Q: What surface does this antibody Fv cover on its target, a DUF2218 domain-containing protein from Sphingomonadaceae?

The target sequence is: MSFVSKAFVSTASGDKYVQQLIKHWSHRFETSYADGEGLVPFSDVASASFTSDPEGIRIVLRTSGAEEAETLRGVIESHLDRFAFREAPLSYTWEDGR

The starting antibody is: VH: QVQLQESGPGLVKPSETLSLTCTVSGFSDEEEIFHWVRQAPGKGLEWLGVINGGGDAGYNTPFTSRLTISVDTSKNQFSLKLSSVTAADTAVYYCAREDDGAFEHWGQGTLVTVSS VL: EIVLTQSPDFQSVTPKEKVTITCRASQSVYISLHWYQQKPDQSPKLLIKHASELMSGIPSRFSGSGSGTDFTLTINSLEAEDAATYYCQQTYGGLLTFGQGTKLEIK

Predicted structure:
């Protein structure tokens, strides 16, 4: 059973930040990016998708449980904020699911 | 292997503009993030500002009116200009490259003295 | 502005002793806190990133811990070459800051 966390991040520069993040993580993970959606497979049991439009970034994080989700939320925020240094920290509103 | 080296005049007169350049080996991507940091003699480290390979720059609050950071990717360089300097701007100036927030690579530093 | 306050400012230490340096942030920086060592007339050197990740080539006597607002750098068995000034740095916000530094000297 997977644990799903979702967030929306308001920013006018979401396309730019997602592309930067995906390129950065392509050196470490088998990332993909198409049609405004980036995917980062952190492991066999954890992945995140990033969908951007002019209003911001929608993040869907899938993990094996809540503890891993808390860790990876921090990883996502810390890396995304570095690309968004002009407006960091961004505002993340996370919602958990089953 | 990333190497950074600062260059520029070591002596600047008050009220003039301090200008430094950092030359970076292996300047490869627009998303690479670089910083300027300074250290007055006997004092701590002070962050000045940041730039990426695409030319987006940010500045520490006290310097927003005097500081410009720019990049020239054709020369593998980024630069600092600090206008209207005083003796308080005397410091060793470092350039650094960020990797995931932390500054893993630093230049050797260059002393700039502001004096008549 | 996120203020980082280190403690102590200065400590005279004996080789082989355990040394603890603290860094307190004025607001949570999560794990976006890094530690540097600086010897006289040298550039700072990254020791620990993201609170606890020891950098390649740094002796295992160095360790870091903490999250949020309270962080610690530990040197488990001090060696003479560890005499230096130590700085914490936060990179959580867009305005990066350093702590004021902790100077370690050998007795």
């Amino acid at each position: 059973m997977s644990f799903v966390s979702k967030a929306f991040v308001s920013t006018a520069s979401g396309d730019k930040y997602v592309q930067q993040l995906i390129k950065h993580w392509s050196h470490r993970f088998e990332t993909s990016y198409a049609d405004g959606e980036g995917l980062v497979p952190f492991s066999d049991v954890a992945s995140a998708s990033f969908t951007s439009d002019p209003e911001g970034i929608r993040i869907v994080l899938r993990t094996s449980g809540a503890e891993e989700a808390e860790t990876l939320r921090g990883v996502i925020e810390s890396h995304l904020d570095r690309f968004a240094f002009r407006e960091a920290p961004l505002s993340y509103t996370w919602e958990d699911g089953r | 292997q990333v190497q950074l080296q600062e260059s520029g005049p070591g002596l600047v007169k008050p009220s003039e503009t301090l200008s430094l350049t950092c030359t970076v080996s292996g300047f490869s991507d627009e998303e690479e993030i670089f910083h300027w940091v300074r250290q007055a003699p006997g004092k701590g480290l002070e962050w000045l500002g940041v730039i990426n390979g695409g030319g987006d720059a940010g500045y520490n609050t006290p310097f927003t009116s005097r500081l410009t950071i720019s990049v020239d990717t054709s020369k593998n360089q980024f630069s600092l200009k600090l206008s209207s300097v005083t003796a308080a701007d005397t410091a060793v100036y470092y350039c650094a490259r960020e990797d995931d927030g932390a500054f893993e690579h630093w230049g050797q530093g260059t002393l700039v003295t502001v004096s008549s | 502005e996120i203020v980082l306050t280190q403690s102590p400012d200065f400590q005279s230490v004996t080789p082989k002793e355990k040394v603890t340096i603290t860094c307190r942030a004025s607001q949570s920086v999560y794990i976006s806190l890094h530690w540097y060592q600086q010897k006289p007339d040298q550039s700072p050197k990254l020791l620990i990133k993201h609170a606890s990740e020891l950098m390649s080539g740094i002796p295992s006597r160095f360790s870091g811990s903490g999250s949020g607002t309270d962080f610690t750098l530990t040197i488990n068995s001090l060696e003479a070459e560890d005499a230096a000034t130590y700085y914490c740095q936060q990179t959580y916000g867009g305005l990066l800051t350093f702590g004021q530094g902790t100077k370690l000297e050998i007795k």

A: It covers a mostly helical face and neighboring loops, with basic side chains, histidines and phenylalanines. All structures and binding effects here are computed, and none has been measured. Antibody residues are marked heavy or light, and the rest belong to the target. Numbering is sequential along each chain.

Q: What do heavy Asp100Ser in CDR-H3 and light Gly94Asp in CDR-L3 do?

A: They are expected to hurt badly. In the parent sequence, the best design so far, heavy Asp100 hydrogen-bonds to His24 and His79, and light Gly94 pairs backbone to backbone with Ala88. The candidate cannot be placed reliably, so its contacts are unknown.

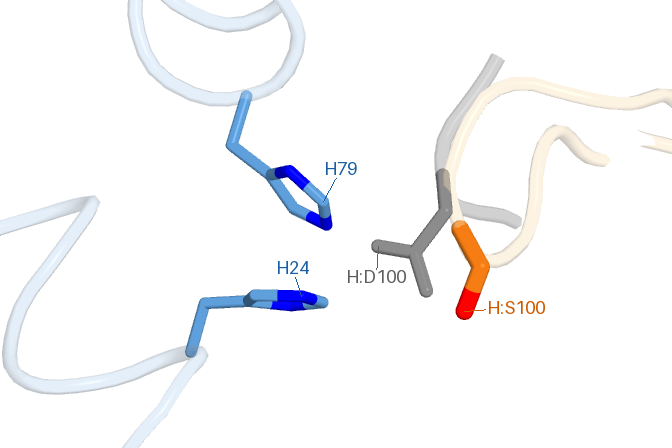
Heavy Asp100Ser overlaid on the earlier pose near His24 and His79, with the old side chain gray, the new orange and target residues blue. Here and below, any dashes link polar atoms that lie close in one sampled model; the discussion ignores those that don't recur across predictions.

Q: And heavy Asp100Asn with light Gly94Asn?

A: This is a poorer predicted binder. Light Asn94 still bonds to the Ala88 backbone, but heavy Asn100 leaves the histidines for Trp25 and Arg28. Those histidines may prefer a carboxylate, though the substitutions cannot be judged separately.

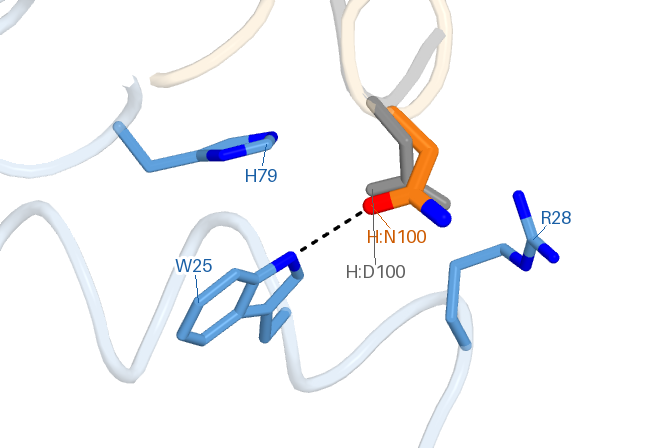
Heavy Asp100Asn in the new pose, with Trp25, Arg28 and His79.

Q: What about heavy Glu31Asp in CDR-H1 with light Gly94Tyr?

A: Predicted binding is about the same, so neither is kept. The shorter acid trades its Lys23 salt bridge for hydrogen bonds to His24 and His27. Light Tyr94 rests against Phe85, Ala88 and Pro89 but lacks the backbone bond, so gains and losses may cancel.

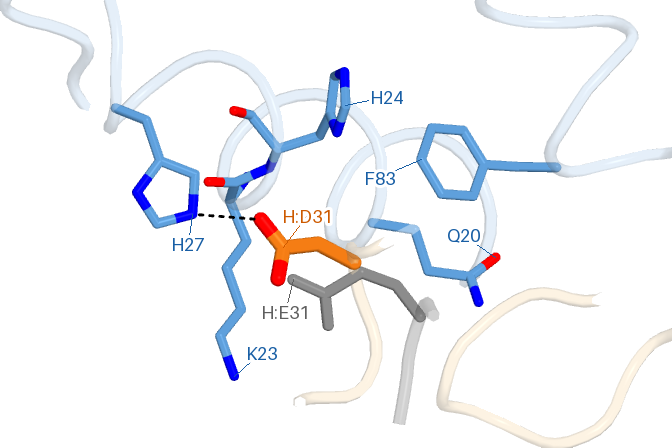
Heavy Glu31Asp near Lys23, His24 and His27.

Q: How do heavy Asp56Gly in CDR-H2 and light Ser32His in CDR-L1 fare?

A: They make a far poorer predicted binder, with no dependable placement. Glycine removes a side chain that pairs with Lys16 and lies against Arg86, while histidine adds bulk where serine only grazes Ser78. Either could be responsible.

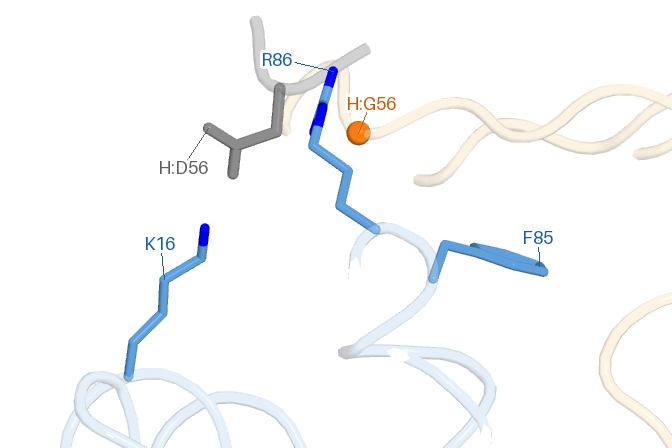
Heavy Asp56Gly with Lys16, Phe85 and Arg86.

Q: What of heavy Asp56Glu with light Gly94Tyr?

A: Little change is expected, and the parent sequence stays. The longer acid keeps the Lys16 salt bridge but leaves Arg86, and the tyrosine meets Ala88 and Pro89. The antibody shifts and heavy Asp29 loses its bridge to Lys23, perhaps offsetting the added packing.

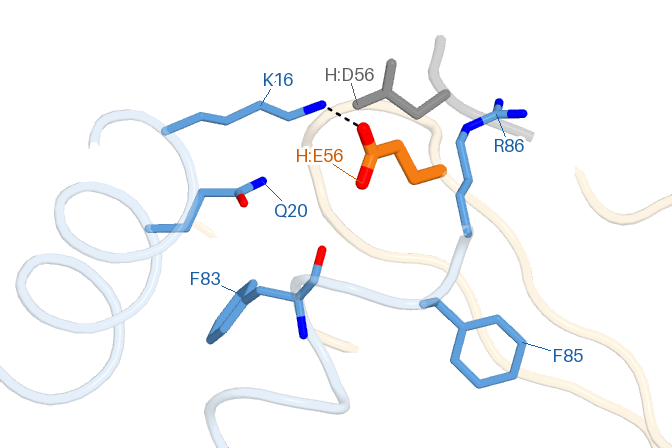
Heavy Asp56Glu near Lys16, Phe85 and Arg86.

Q: And heavy Gly101Leu in CDR-H3 with light Gly94Tyr?

A: The pair is expected to help, and both enter the parent sequence. Where glycine only brushes Arg82, heavy Leu101 packs against Ser78, His79 and Arg82. Light Tyr94 again covers Ala88 and Pro89. Leucine plausibly fills empty space, but neither substitution appears alone, so the credit is shared.

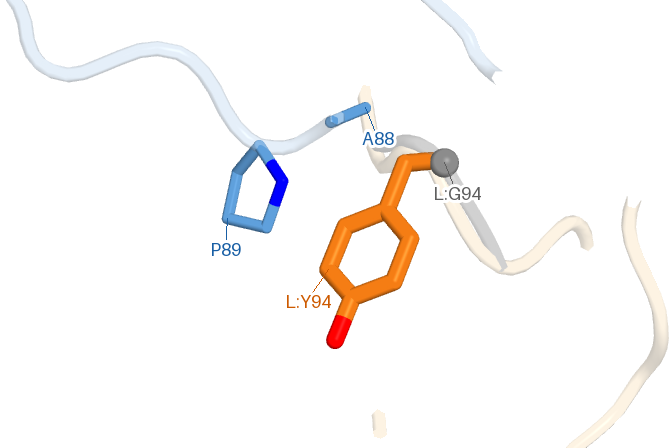
Light Gly94Tyr in the new pose, with Ala88 and Pro89.

Q: What happens with heavy Glu31Asp and heavy Leu101Asp?

A: They are expected to hurt. Heavy Asp31 loses the Lys23 salt bridge and the Gln20 contact. Heavy Asp101 gains a bridge to Arg82 but leaves Ser78, and neighboring heavy Asp100 loses its His79 hydrogen bond. The new charge pair apparently does not repay these losses.

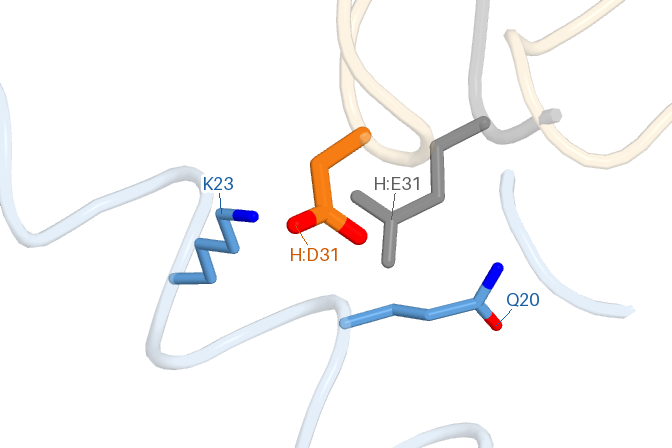
Heavy Glu31Asp with Gln20 and Lys23.

Q: What does light Tyr92Asn in CDR-L3 do alone?

A: It gives a much poorer predicted binder. Tyrosine lies against Gly74 and Glu77 and hydrogen-bonds to the latter, whereas asparagine hardly reaches Gly74 and Ser78. A glycine leaves a helix surface open, which probably suits a broad ring.

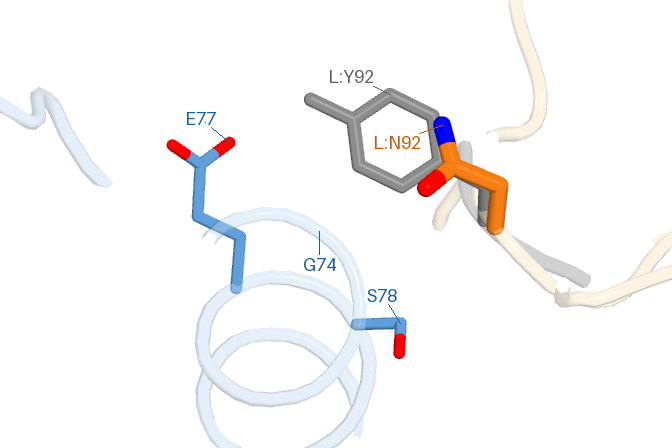
Light Tyr92Asn with Gly74, Glu77 and Ser78.

Q: How about heavy Glu31Gln with heavy Asn52Asp in CDR-H2?

A: This candidate is a better predicted binder and becomes the parent sequence. Heavy Asp52 keeps the Phe85 contact and adds a salt bridge to Lys16. The antibody shifts, giving up its Lys23 bridges and leaving heavy Gln31 in only faint contact. Pairing with Lys16 may be worth more than pairing with Lys23.

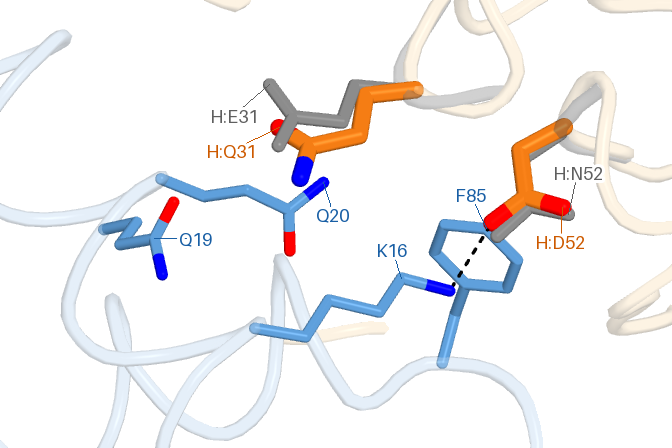
Heavy Glu31Gln and Asn52Asp in the new pose, with Lys16, Gln19, Gln20 and Phe85.

Q: And heavy Gln31Phe with light Tyr30Trp in CDR-L1?

A: The prediction hardly moves, and neither is retained. Heavy Phe31 settles against Lys16 and Gln19, and light Trp30 adds Phe29 to the existing Val75 and His79 contacts. The contacts do not explain why the extra packing brings no gain.

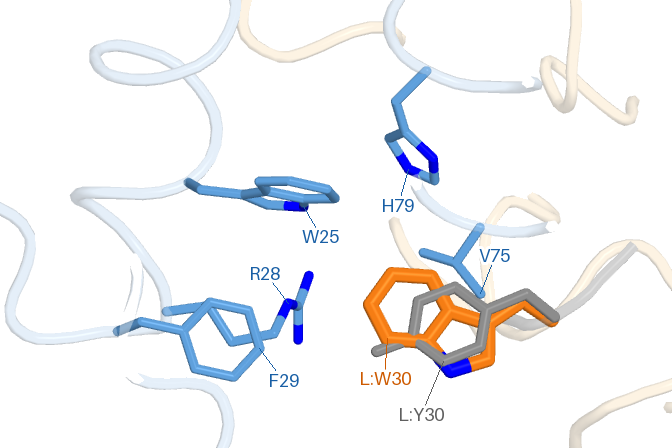
Light Tyr30Trp near Phe29, Val75 and His79.

Q: What about heavy Leu101Glu?

A: It is expected to hurt. Leucine now sits against His24, Arg82 and Phe83. Glutamate hydrogen-bonds to His24 and His79 but drops Phe83, and heavy Asp100 loses its own His24 bond. As the aspartate candidate also suggests, this spot seems to prefer a nonpolar side chain to another acid.

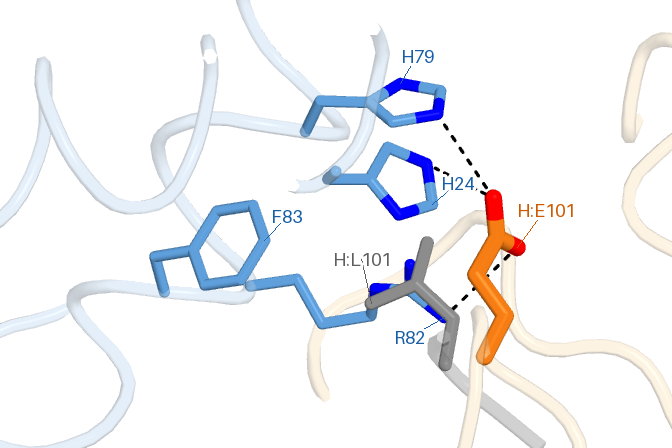
Heavy Leu101Glu with His24, His79, Arg82 and Phe83.

Q: How does heavy Gln31Asp fare alongside heavy Gly58Ala in CDR-H2?

A: The result is a poorer predicted binder. Heavy Asp31 engages Gln20 and Lys23, and alanine makes fuller contact with Phe85, but the antibody moves and heavy Asp52 loses its Lys16 bridge. This again hints that Lys16 is the more useful partner.

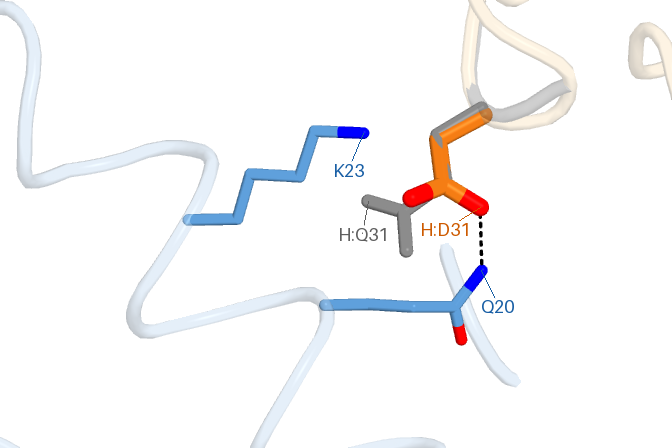
Heavy Gln31Asp in the new pose, with Gln20 and Lys23.

Q: What of heavy Ile51Lys and heavy Ala57Trp, both in CDR-H2?

A: They are expected to hurt greatly. Both original residues only skim the loop around Phe85. Lysine finds no stable partner, and tryptophan stays marginal. The pose changes and heavy Asp52 loses Lys16 and Phe85, possibly because its own loop is disturbed.

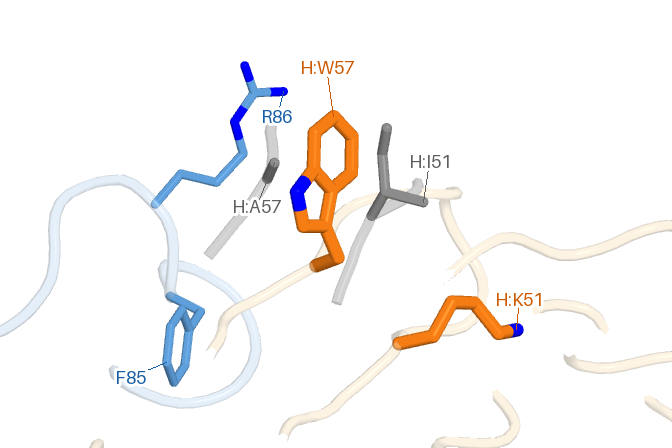
Heavy Ala57Trp and Ile51Lys with Phe85 and Arg86.

Q: And light Ser32Asp?

A: This substitution is expected to help and is carried forward. Serine scarcely reaches His79, whereas aspartate hydrogen-bonds to it, and heavy Asp100 gains a bond to His27. A carboxylate is a good acceptor for a histidine NH, which may explain the gain.

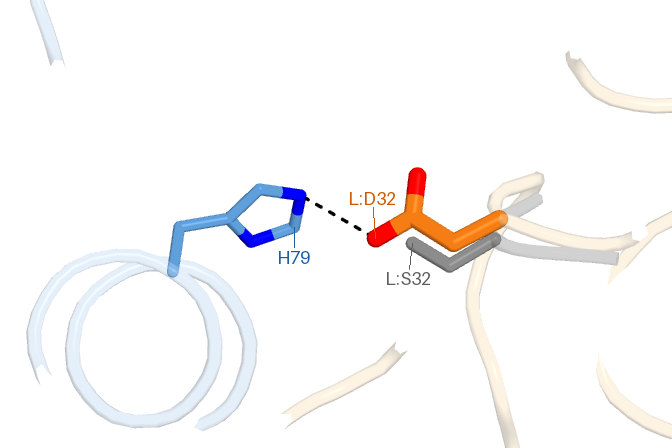
Light Ser32Asp with His79.

Q: What do heavy Ala57Pro and, in CDR-H3, heavy Glu98Gln do?

A: They yield a far poorer predicted binder. The salt bridge from heavy Glu98 to Arg82 becomes a hydrogen bond, while proline stays at the edge of Phe85 and Arg86. Losing the charge is a likely cause, though proline could also strain its loop.

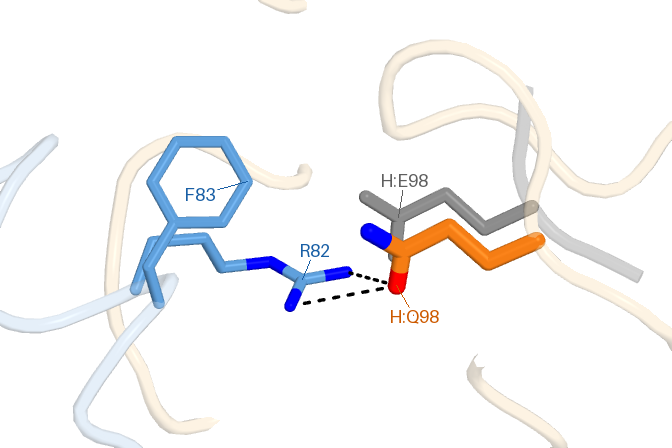
Heavy Glu98Gln with Arg82 and Phe83.

Q: How about heavy Asp52Val?

A: It is expected to hurt severely. Valine gives up both Lys16 and Phe85 and merely grazes Gln20 as the antibody repositions. Since nothing else is substituted, the aspartate appears to anchor this pose.

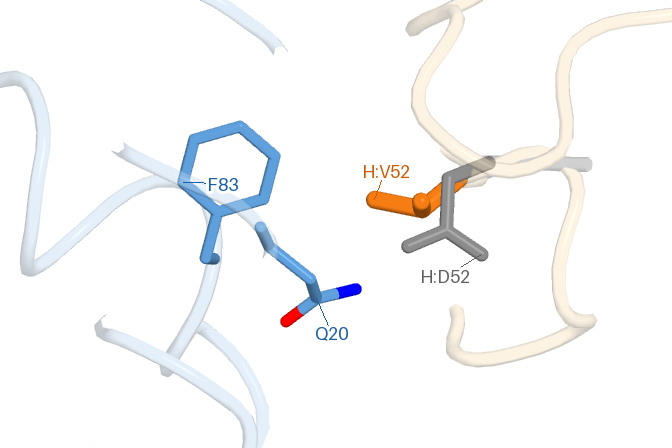
Heavy Asp52Val in the new pose, with Gln20 and Phe83.

Q: What about light Ile31Val in CDR-L1?

A: It is predicted to be roughly neutral, so isoleucine stays. The shorter side chain largely withdraws from Arg28, and heavy Asp100 loses its His27 bond, suggesting that neither contact is decisive.

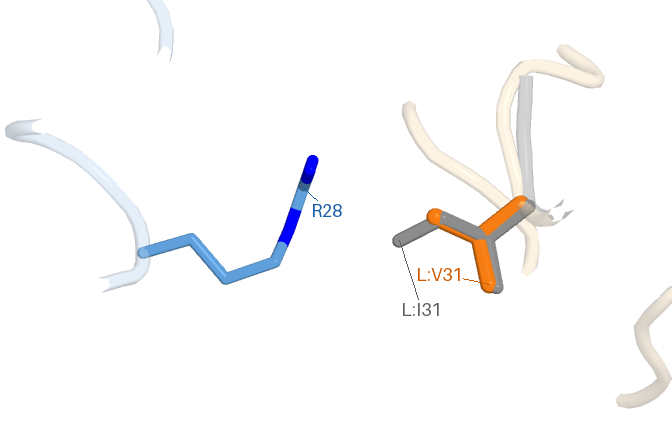
Light Ile31Val with Arg28.

Q: And light Tyr92Arg with light Tyr94Glu?

A: This is a much poorer predicted binder. Light Arg92 keeps a bond to the Gly74 backbone and pairs with Glu77, but loses the ring's packing against Val75, Ser78 and His79. Light Glu94 retains Ala88 while leaving Asp81 and Pro89. Charge seems a poor replacement for aromatic surface here.

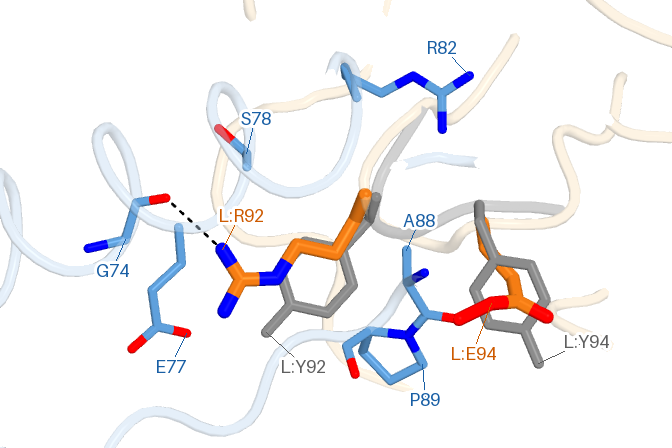
Light Tyr92Arg and Tyr94Glu in the new pose, near Gly74, Glu77, Ala88 and Pro89.

Q: Which design comes out best overall?

A: It carries heavy Glu31Gln, Asn52Asp and Gly101Leu with light Ser32Asp and Gly94Tyr. It is a far better predicted binder than the start, with a confidently modelled interface.

Its sequence is: VH: QVQLQESGPGLVKPSETLSLTCTVSGFSDEQEIFHWVRQAPGKGLEWLGVIDGGGDAGYNTPFTSRLTISVDTSKNQFSLKLSSVTAADTAVYYCAREDDLAFEHWGQGTLVTVSS VL: EIVLTQSPDFQSVTPKEKVTITCRASQSVYIDLHWYQQKPDQSPKLLIKHASELMSGIPSRFSGSGSGTDFTLTINSLEAEDAATYYCQQTYGYLLTFGQGTKLEIK

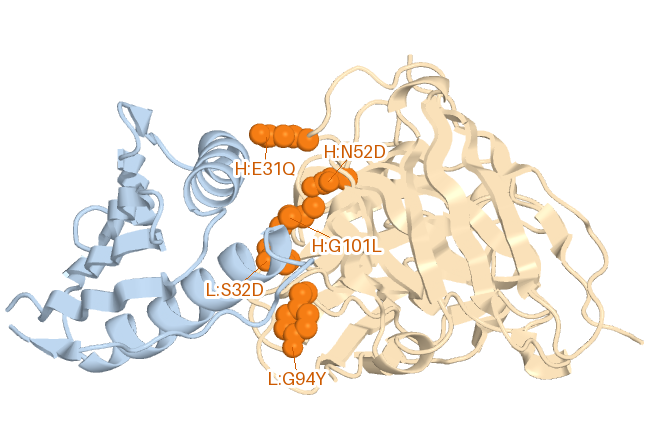
The whole final complex, with the target pale blue, the antibody pale orange and side chains that differ from the start as orange spheres.

Q: What does this target want from a binder?

A: The predictions favor acids facing particular basic residues and histidines: heavy Asp52 and Asp56 at Lys16, with the latter also reaching Arg86, heavy Glu98 at Arg82, heavy Asp100 at His24 and His27, and light Asp32 at His79. They also favor nonpolar packing, with heavy Leu101 against His24, Arg82 and Phe83, light Tyr92 along the helix from Gly74 to His79, and light Tyr94 over Ala88 and Pro89. Heavy Ile33 and Val50 cover Phe85, though neither is varied.

The evidence is clearest for heavy Asp52 and Leu101 and light Asp32 and Tyr92, where single substitutions isolate the effect. The predictions argue against neutralizing the anchoring acids, putting charges in place of the leucine or those tyrosines, shrinking light Tyr92, or gaining Lys23 at the expense of Lys16.